User: How does this starting minibinder sit on its target, a lipid-binding hydrolase from Pontibacter?

Binder: RMTRKERTFDTEEELLDFLRSEGLDIEAFLKFVESDDPDSKIVDPEGIEIYRYIHTDEKGEKFISFLNRDPETGKWKVILYHQR

Target: MKLKYTLLLTLFLSLGFLTSCDDDDEEEIAYTATYPISGDWSVTFSIETAPGQFEPLVEHTEVLIYNTAANVPTEVWIDDEGHFWDFKVRTPININNLTFGGENLENMSYNSQVTVTDGQVFLNAVEVNNIMRDSIYFRVSFSDDEEPFGTIYHVYGHRSTGFE

Computed backbone of the complex, before any changes:
């Protein structure tokens, strides 16, 4: 009685492993050409109020970075979703060194220009809730900021899981 | 949407008129300034005191102001952010 049950259990486990291996071999996660620059980013927009002193303006807000329809490793959309200045811009990137930026980029949200400089992704660079996360930094300025030239905003944060 | 304005005024009255025209609650602002809350004070490397005021109005619109008195001119200087 116990021997029959033991043989049946052993056979079932063996078949389960073979099926699992085949499924694992067939499953691949396809990333966009713009990963790891693309992602959902939790960021703070800040202003330099004095040399070397930065004050937050909007904290723990979302910036979306994603591939264009062409899905090429040379450009992304950057979209603040209206949480700060209301901008969406097609932005040049370098996937080899994880940098991004461009001058006087056309804002798709309304008629203005946006400049992104010193964009950089850092892999596994910050700890959030005891887990290492990718971090991001860039500077941004807006053509419709107050004349003659707008303030440069400093943006920093980490990759979001969508539940943080 | 965030907007930014930077202004310099000769008098406190002119500053308050500007803030009022931008929709800031003057009574709440004055009460805050009179409280002299140390958590709202920023001292830059040159020793200039900057007061940061943060307020969300009844419509849910956020105001952030950075206020100081310019030590060289004696004038009131404000940087106002308004998020609609």
């Amino acid at each position: 009685m116990k021997l029959k049950y033991t043989l049946l259990l052993t056979l079932f486990l063996s078949l389960g492993f073979l099926t699992s291996c085949d499924d694992d071999d067939e499953e691949e996660i396809a990333y966009t050409a713009t990963y790891p620059i693309s992602g959902d980013w939790s960021v703070t927009f800040s202003i330099e109020t004095a040399p070397g002193q930065f004050e937050p303006l909007v904290e723990h807000t979302e910036v979306l970075i994603y591939n264009t329809a062409a899905n090429v490793p040379t450009e992304v959309w950057i979209d603040d979703e209206g949480h700060f200045w209301d901008f969406k811009v097609r932005t040049p990137i370098n996937i080899n060194n994880l940098t991004f930026g461009g001058e006087n980029l056309e804002n798709m949200s309304y008629n203005s220009q946006v400049t992104v400089t010193d964009g950089q992704v850092f892999l596994n660079a910050v700890e959030v809730n005891n887990i290492m996360r990718d971090s991001i930094y860039f500077r941004v300025s807006f053509s419709d900021d107050e004349e003659p030239f707008g303030t440069i905003y400093h943006v920093y944060g980490h990759r979001s899981t969508g539940f943080e | 949407r965030m907007t930014r304005k930077e202004r310099t005024f000769d008098t406190e009255e002119e500053l308050l008129d500007f803030l009022r025209s931008e929709g800031l609650d003057i009574e709440a602002f004055l009460k805050f300034v009179e409280s002299d809350d140390p958590d709202s004070k920023i001292v830059d490397p040159e020793g200039i005191e900057i007061y940061r005021y943060i307020h969300t109005d009844e419509k849910g619109e956020k105001f952030i102001s950075f206020l100081n008195r310019d030590p060289e001119t004696g004038k009131w200087k404000v940087i106002l952010y308004h998020q609609r």

Reply: It docks through its strands. In the first, Met2 pairs backbones with target Phe84 and rests against target Phe84 and Trp85, while Arg4 and Arg7 form salt bridges with target Asp145 and Glu146. The binder's Ile64, Phe66 and Tyr81 gather around target Leu57, and its Arg52 pairs with target Glu55. All structures and outcomes here come from prediction, not measurement.

User: The first round changes binder Ile64 to Leu. What happens?

Reply: The variant is a poorer predicted binder, so the starting design remains the running best. Ile64, in the fourth strand, touches target Leu57, while the leucine version cannot be placed reliably. The two side chains are equal in size but branch differently, which suggests that shape matters here.

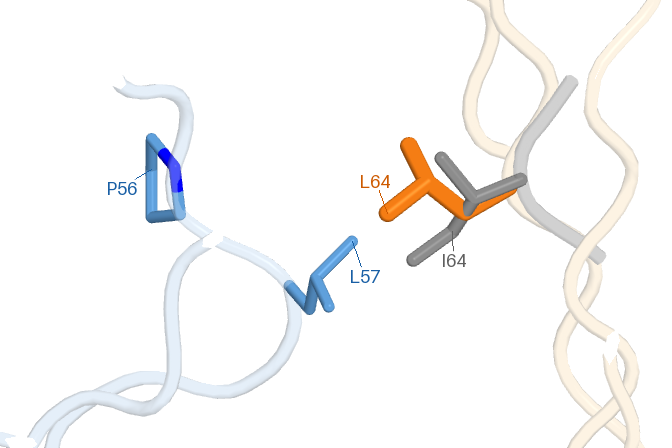
Ile64 to Leu near target Pro56 and Leu57, with the old side chain gray, the new one orange and target residues blue. Each close-up shows one of several predicted models, with close polar atoms joined by dashes; a bond that most other predictions lack is treated as absent in the text.

User: What about Arg1 to Ile with Met2 to Val?

Reply: The pair is predicted to diminish binding and is dropped. Arg1 originally lies against target Tyr110, and Met2 against target Phe84 and Trp85; the variant's docking is uncertain. Shorter, branched side chains may reach those rings less well, though neither mutation is tested alone.

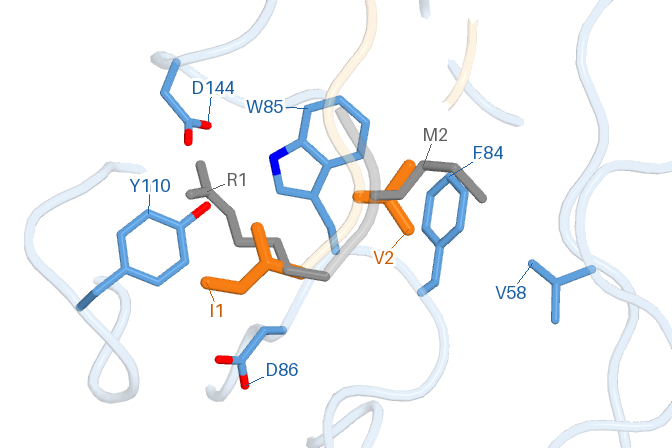
Arg1 to Ile and Met2 to Val, laid onto the earlier pose near target Phe84, Trp85 and Tyr110.

User: And Asp44 to Asn with Phe66 to Tyr?

Reply: This is computed to be unfavorable, and neither is kept. Asp44, in the second strand, touches target Ala50, and Phe66, in the fourth, meets target Ile47, Thr49, Glu55 and Leu57. No dependable arrangement emerges afterward. Burying a hydroxyl in that largely nonpolar patch could be costly, but so could losing the charge.

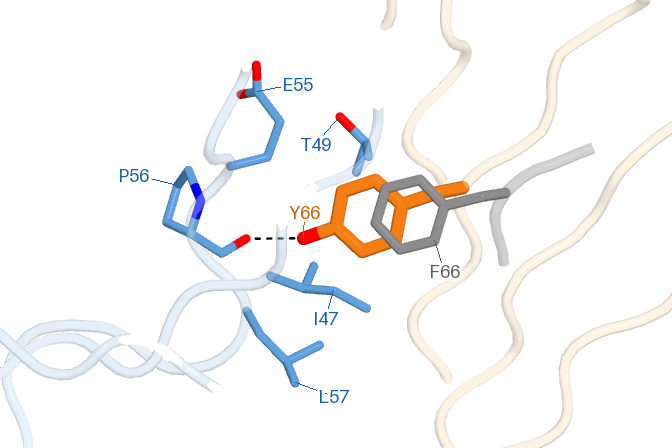
Phe66 to Tyr among target Ile47, Thr49, Glu55 and Leu57.

User: How do Lys5 to Asn and Ile42 to His fare?

Reply: Predicted binding is about the same, so the running best stands. Lys5 only grazes target Glu146, and Asn5 holds no lasting contact. His42, in the second strand, keeps isoleucine's contact with target Glu55 and adds hydrogen bonds to target Gln53 and Glu55. Binder Arg52 gains a salt bridge to target Glu59, but Arg7 loses its own to target Glu146, so the changes may cancel.

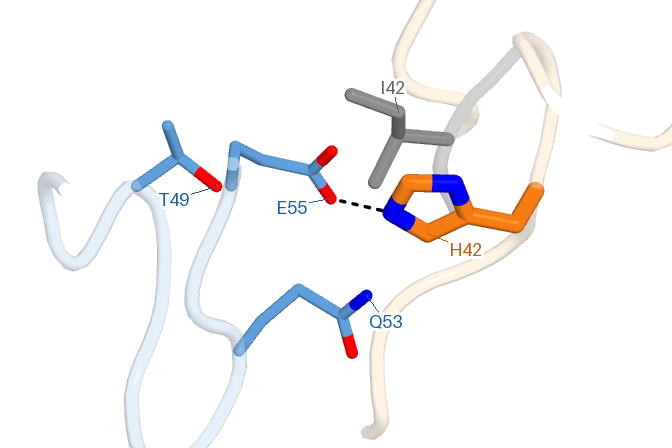
Ile42 to His beside target Thr49, Gln53 and Glu55.

User: What does Pro45 to Tyr do?

Reply: It is predicted to boost binding and joins the running best. The second-strand proline merely brushes target Ala50, Pro51 and Gln53, whereas tyrosine settles against target Pro51. Aromatic rings stack well on proline, which may outweigh binder Tyr81 losing contact with target Ile47.

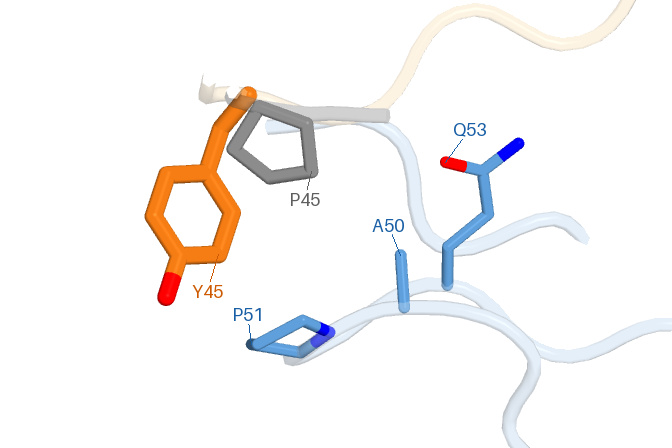
Pro45 to Tyr near target Ala50, Pro51 and Gln53.

User: What about Lys62 to Leu with Phe66 to Arg?

Reply: They are predicted to destabilize the complex greatly and are discarded. In the fourth strand, Lys62 hydrogen-bonds to the backbone of target Leu57, a residue that Phe66 also touches. The variant finds no reliable placement. Leucine's side chain cannot make that bond, and arginine brings charge to a greasy surface; either could be responsible.

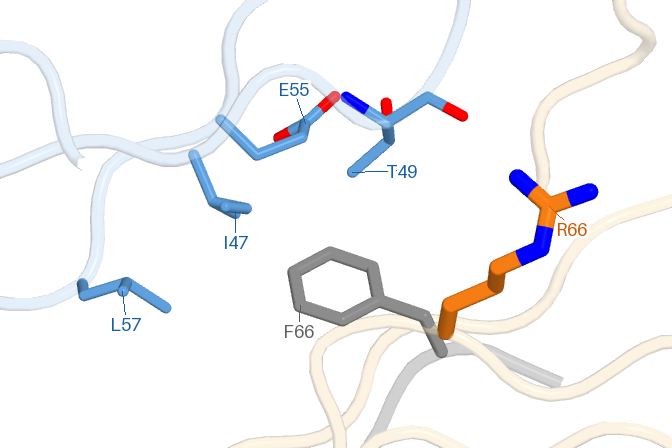
Phe66 to Arg, laid onto the earlier pose near target Ile47, Thr49, Glu55 and Leu57.

User: And Glu49 to Pro with Lys59 to Glu?

Reply: The result is a better predicted binder, and both carry forward. Neither position, in the third strand and a loop respectively, steadily touches the target before or after. Binder Tyr45 gains contact with target Thr49, while Glu6 loses a backbone hydrogen bond to target Glu146. These shifts do not clearly explain the gain.

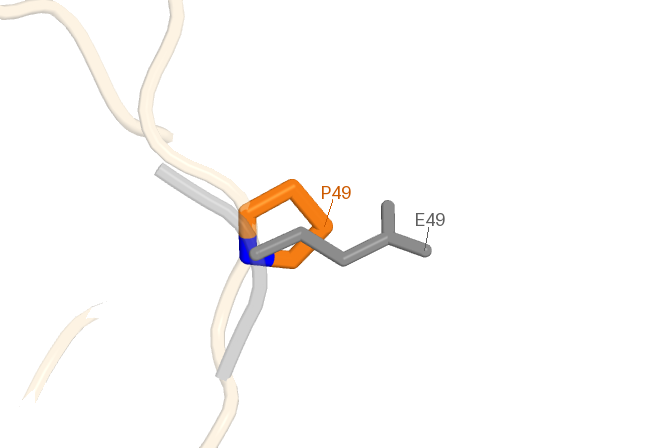
Glu49 to Pro, with no target residue close enough to draw.

User: What comes of Arg52 to Lys with Tyr81 to Phe?

Reply: They are computed to be roughly neutral and are not adopted. Lys52, in the third strand, preserves the salt bridge to target Glu55 and adds a hydrogen bond to the backbone of target Pro56. Phe81, in the fifth, meets target Ile47, Leu57 and Tyr153 but loses tyrosine's hydrogen bond to the last. The hydroxyl may be dispensable, or new bonds, including binder Arg4's to target Thr151 and Tyr153, may compensate.

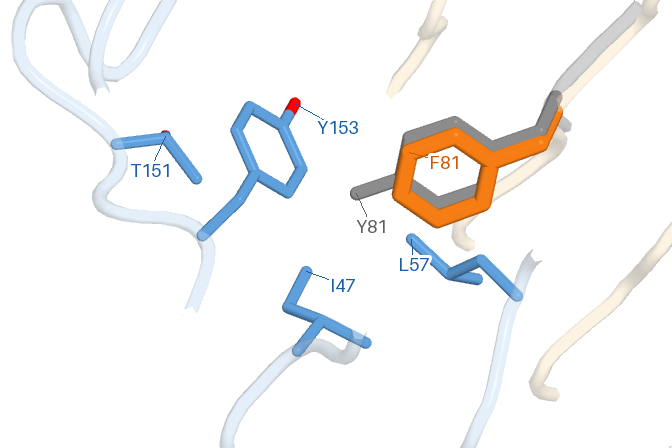
Tyr81 to Phe among target Ile47, Leu57, Thr151 and Tyr153.

User: How about Ile64 to Val?

Reply: This is a far poorer predicted binder, so isoleucine stays. Valine still touches target Leu57, and binder Arg4 gains a hydrogen bond to target Thr151, so the contacts alone do not explain the drop. Taken with the leucine round, it suggests that both isoleucine's length and its branching matter.

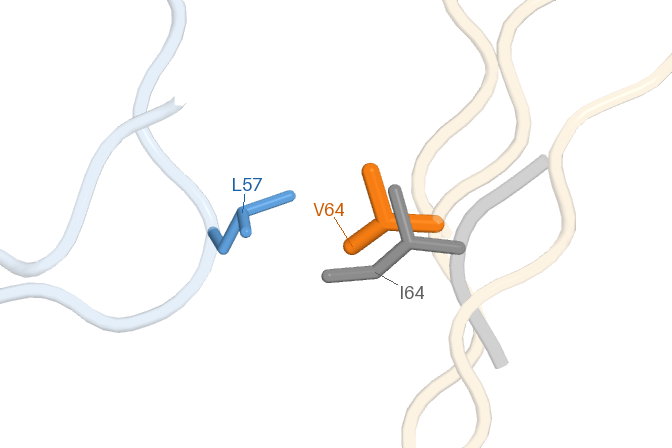
Ile64 to Val beside target Leu57.

User: What happens with Glu6 to Arg and Val43 to Ile?

Reply: The pair is predicted to diminish binding sharply and is set aside. Glu6, in the first strand, skims target Glu146, Glu147 and Pro148; Val43, in the second, skims target Thr49, Ala50 and Gln53. Arginine might seem suited to that acidic loop, but the variant has no trustworthy docking, and this round cannot separate the mutations.

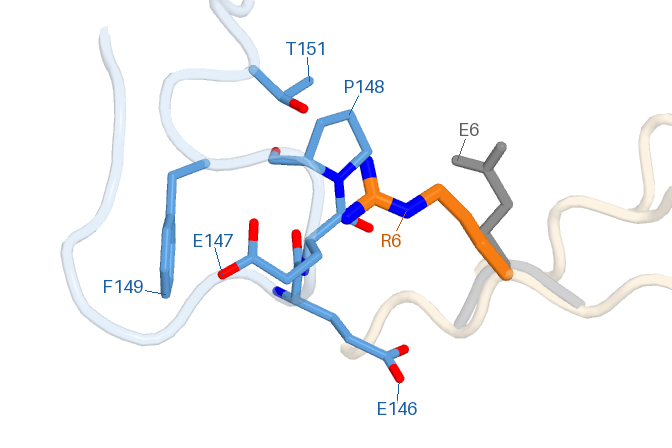
Glu6 to Arg, laid onto the earlier pose near target Glu146, Glu147 and Pro148.

User: And Val43 to Ile alone?

Reply: It is computed to be strongly unfavorable, so valine remains. Its light contacts again give way to an uncertain placement, perhaps because there is no room for another methyl group. This mutation could account for the previous round's loss, leaving the effect of Arg6 unknown.

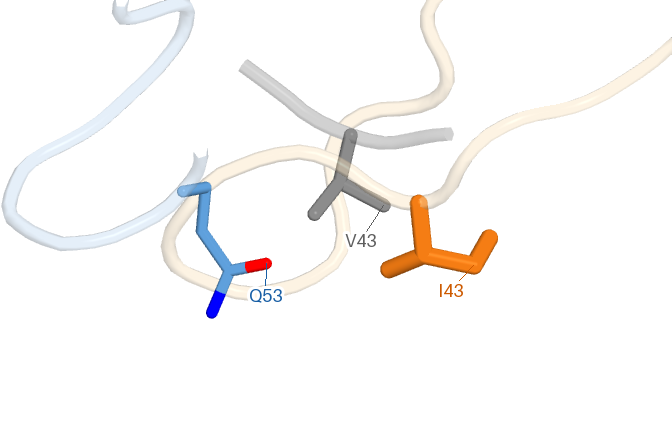
Val43 to Ile beside target Gln53.

User: How does Tyr81 to Pro fare?

Reply: It gives a much poorer predicted binder and is dropped. Tyrosine lies against target Leu57 and Tyr153 and hydrogen-bonds to the latter, while the variant's position is unresolved. Proline removes the aromatic ring and probably disrupts the fifth strand too.

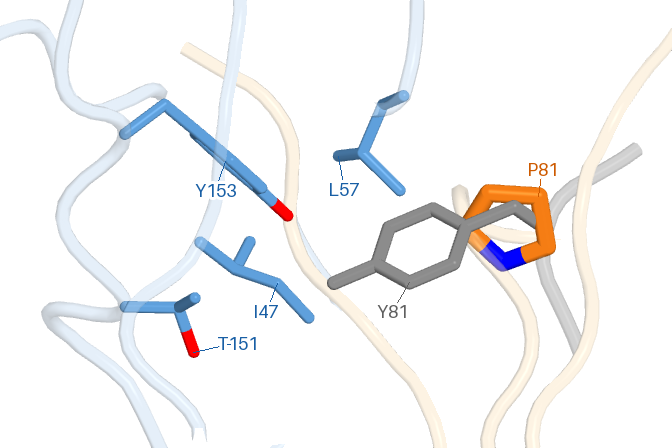
Tyr81 to Pro, laid onto the earlier pose near target Ile47, Leu57, Thr151 and Tyr153.

User: What about Lys31 to Pro with Ile50 to Tyr?

Reply: Together they are predicted to stabilize the complex, and they enter the running best. These positions, in the second helix and third strand, lack steady target contacts in either form. Elsewhere, binder Arg1 and Lys41 gain salt bridges to target Asp144 and Glu55, and Asp44 gains a backbone hydrogen bond to target Thr49. Binder Ile42 leaves target Thr49 and Glu55, and Arg4 loses its bond to target Glu146's backbone. The binder may be reseating, through either mutation or both.

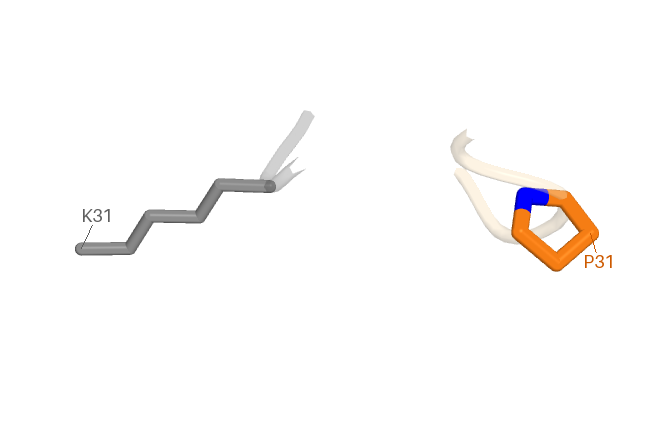
Lys31 to Pro, with the old binder laid onto the new pose and no target residue near enough to draw.

User: And Glu46 to Gly?

Reply: It is computed to be favorable and is kept. This loop position pairs backbones with target Thr49 both before and after, so the contacts leave the gain unexplained. Glycine's flexibility may let the loop make that bond with less strain.

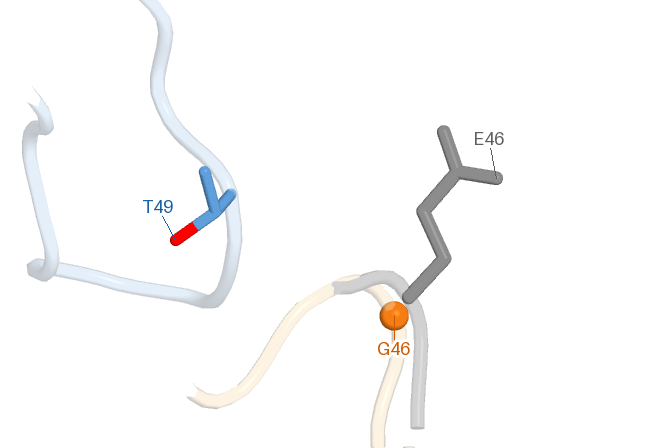
Glu46 to Gly beside target Thr49.

User: What does Phe32 to Tyr do?

Reply: Predicted binding hardly changes, so the running best keeps phenylalanine. Neither ring maintains contact with the target from the second helix, so the added hydroxyl probably has little to offer the interface.

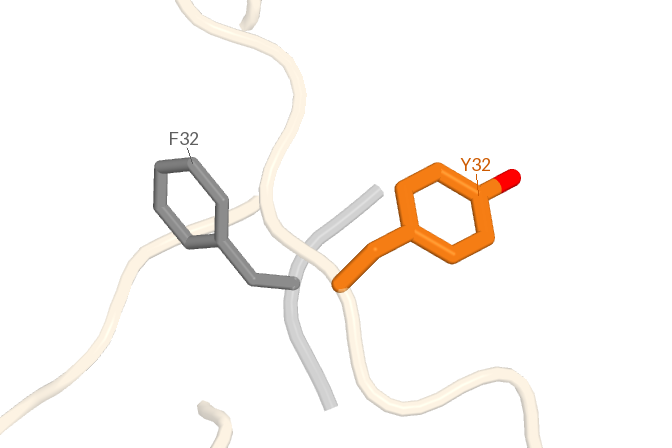
Phe32 to Tyr, with no target residue close enough to draw.

User: How about Tyr51 to Arg with Tyr53 to Phe?

Reply: The pair is predicted to boost binding and is adopted. Neither third-strand position steadily touches the target before or after, while binder Val43 and Asp44 lose contact with target Glu55 and Ala50, respectively. That does not explain the gain, which may arise within the binder's own sheet.

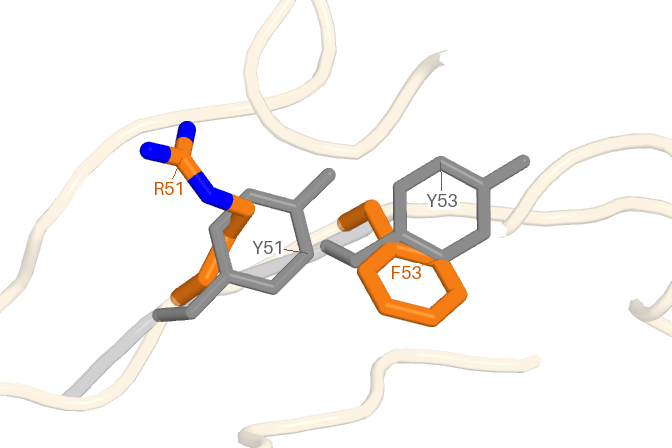
Tyr51 to Arg and Tyr53 to Phe, with no target residue near enough to draw.

User: Which design is best overall, and what does this target want from a binder?

Reply: The running best is now a far better predicted binder than the start. It carries Lys31 to Pro, Pro45 to Tyr, Glu46 to Gly, Glu49 to Pro, Ile50 to Tyr, Tyr51 to Arg, Tyr53 to Phe and Lys59 to Glu.

Final binder: RMTRKERTFDTEEELLDFLRSEGLDIEAFLPFVESDDPDSKIVDYGGIPYRRFIHTDEEGEKFISFLNRDPETGKWKVILYHQR

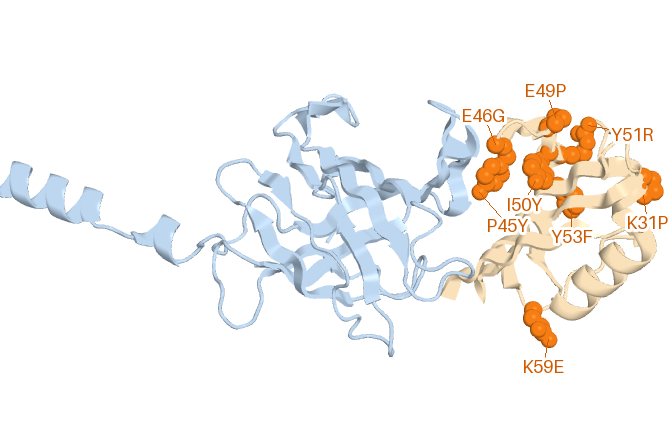
The whole final complex, with the target pale blue, the binder pale orange and the changed side chains as orange spheres.

The predictions favor a nonpolar cluster around target Leu57 and its neighbors: isoleucine at binder position 64, phenylalanine at 66 and an aromatic ring at 81. Along target Thr49, they favor binder Val43, Tyr45 and Gly46. The best model also has Met2 against target Phe84 and Trp85, Lys62 bonded to target Leu57's backbone, and positive side chains facing target Glu55 from 41 and 52 and target Glu146 from 7, though none of these is tested alone. The predictions disfavor leucine or valine at 64, isoleucine at 43 and proline at 81, and, on paired mutations only, more polar side chains at 66 or short branched ones at 1 and 2.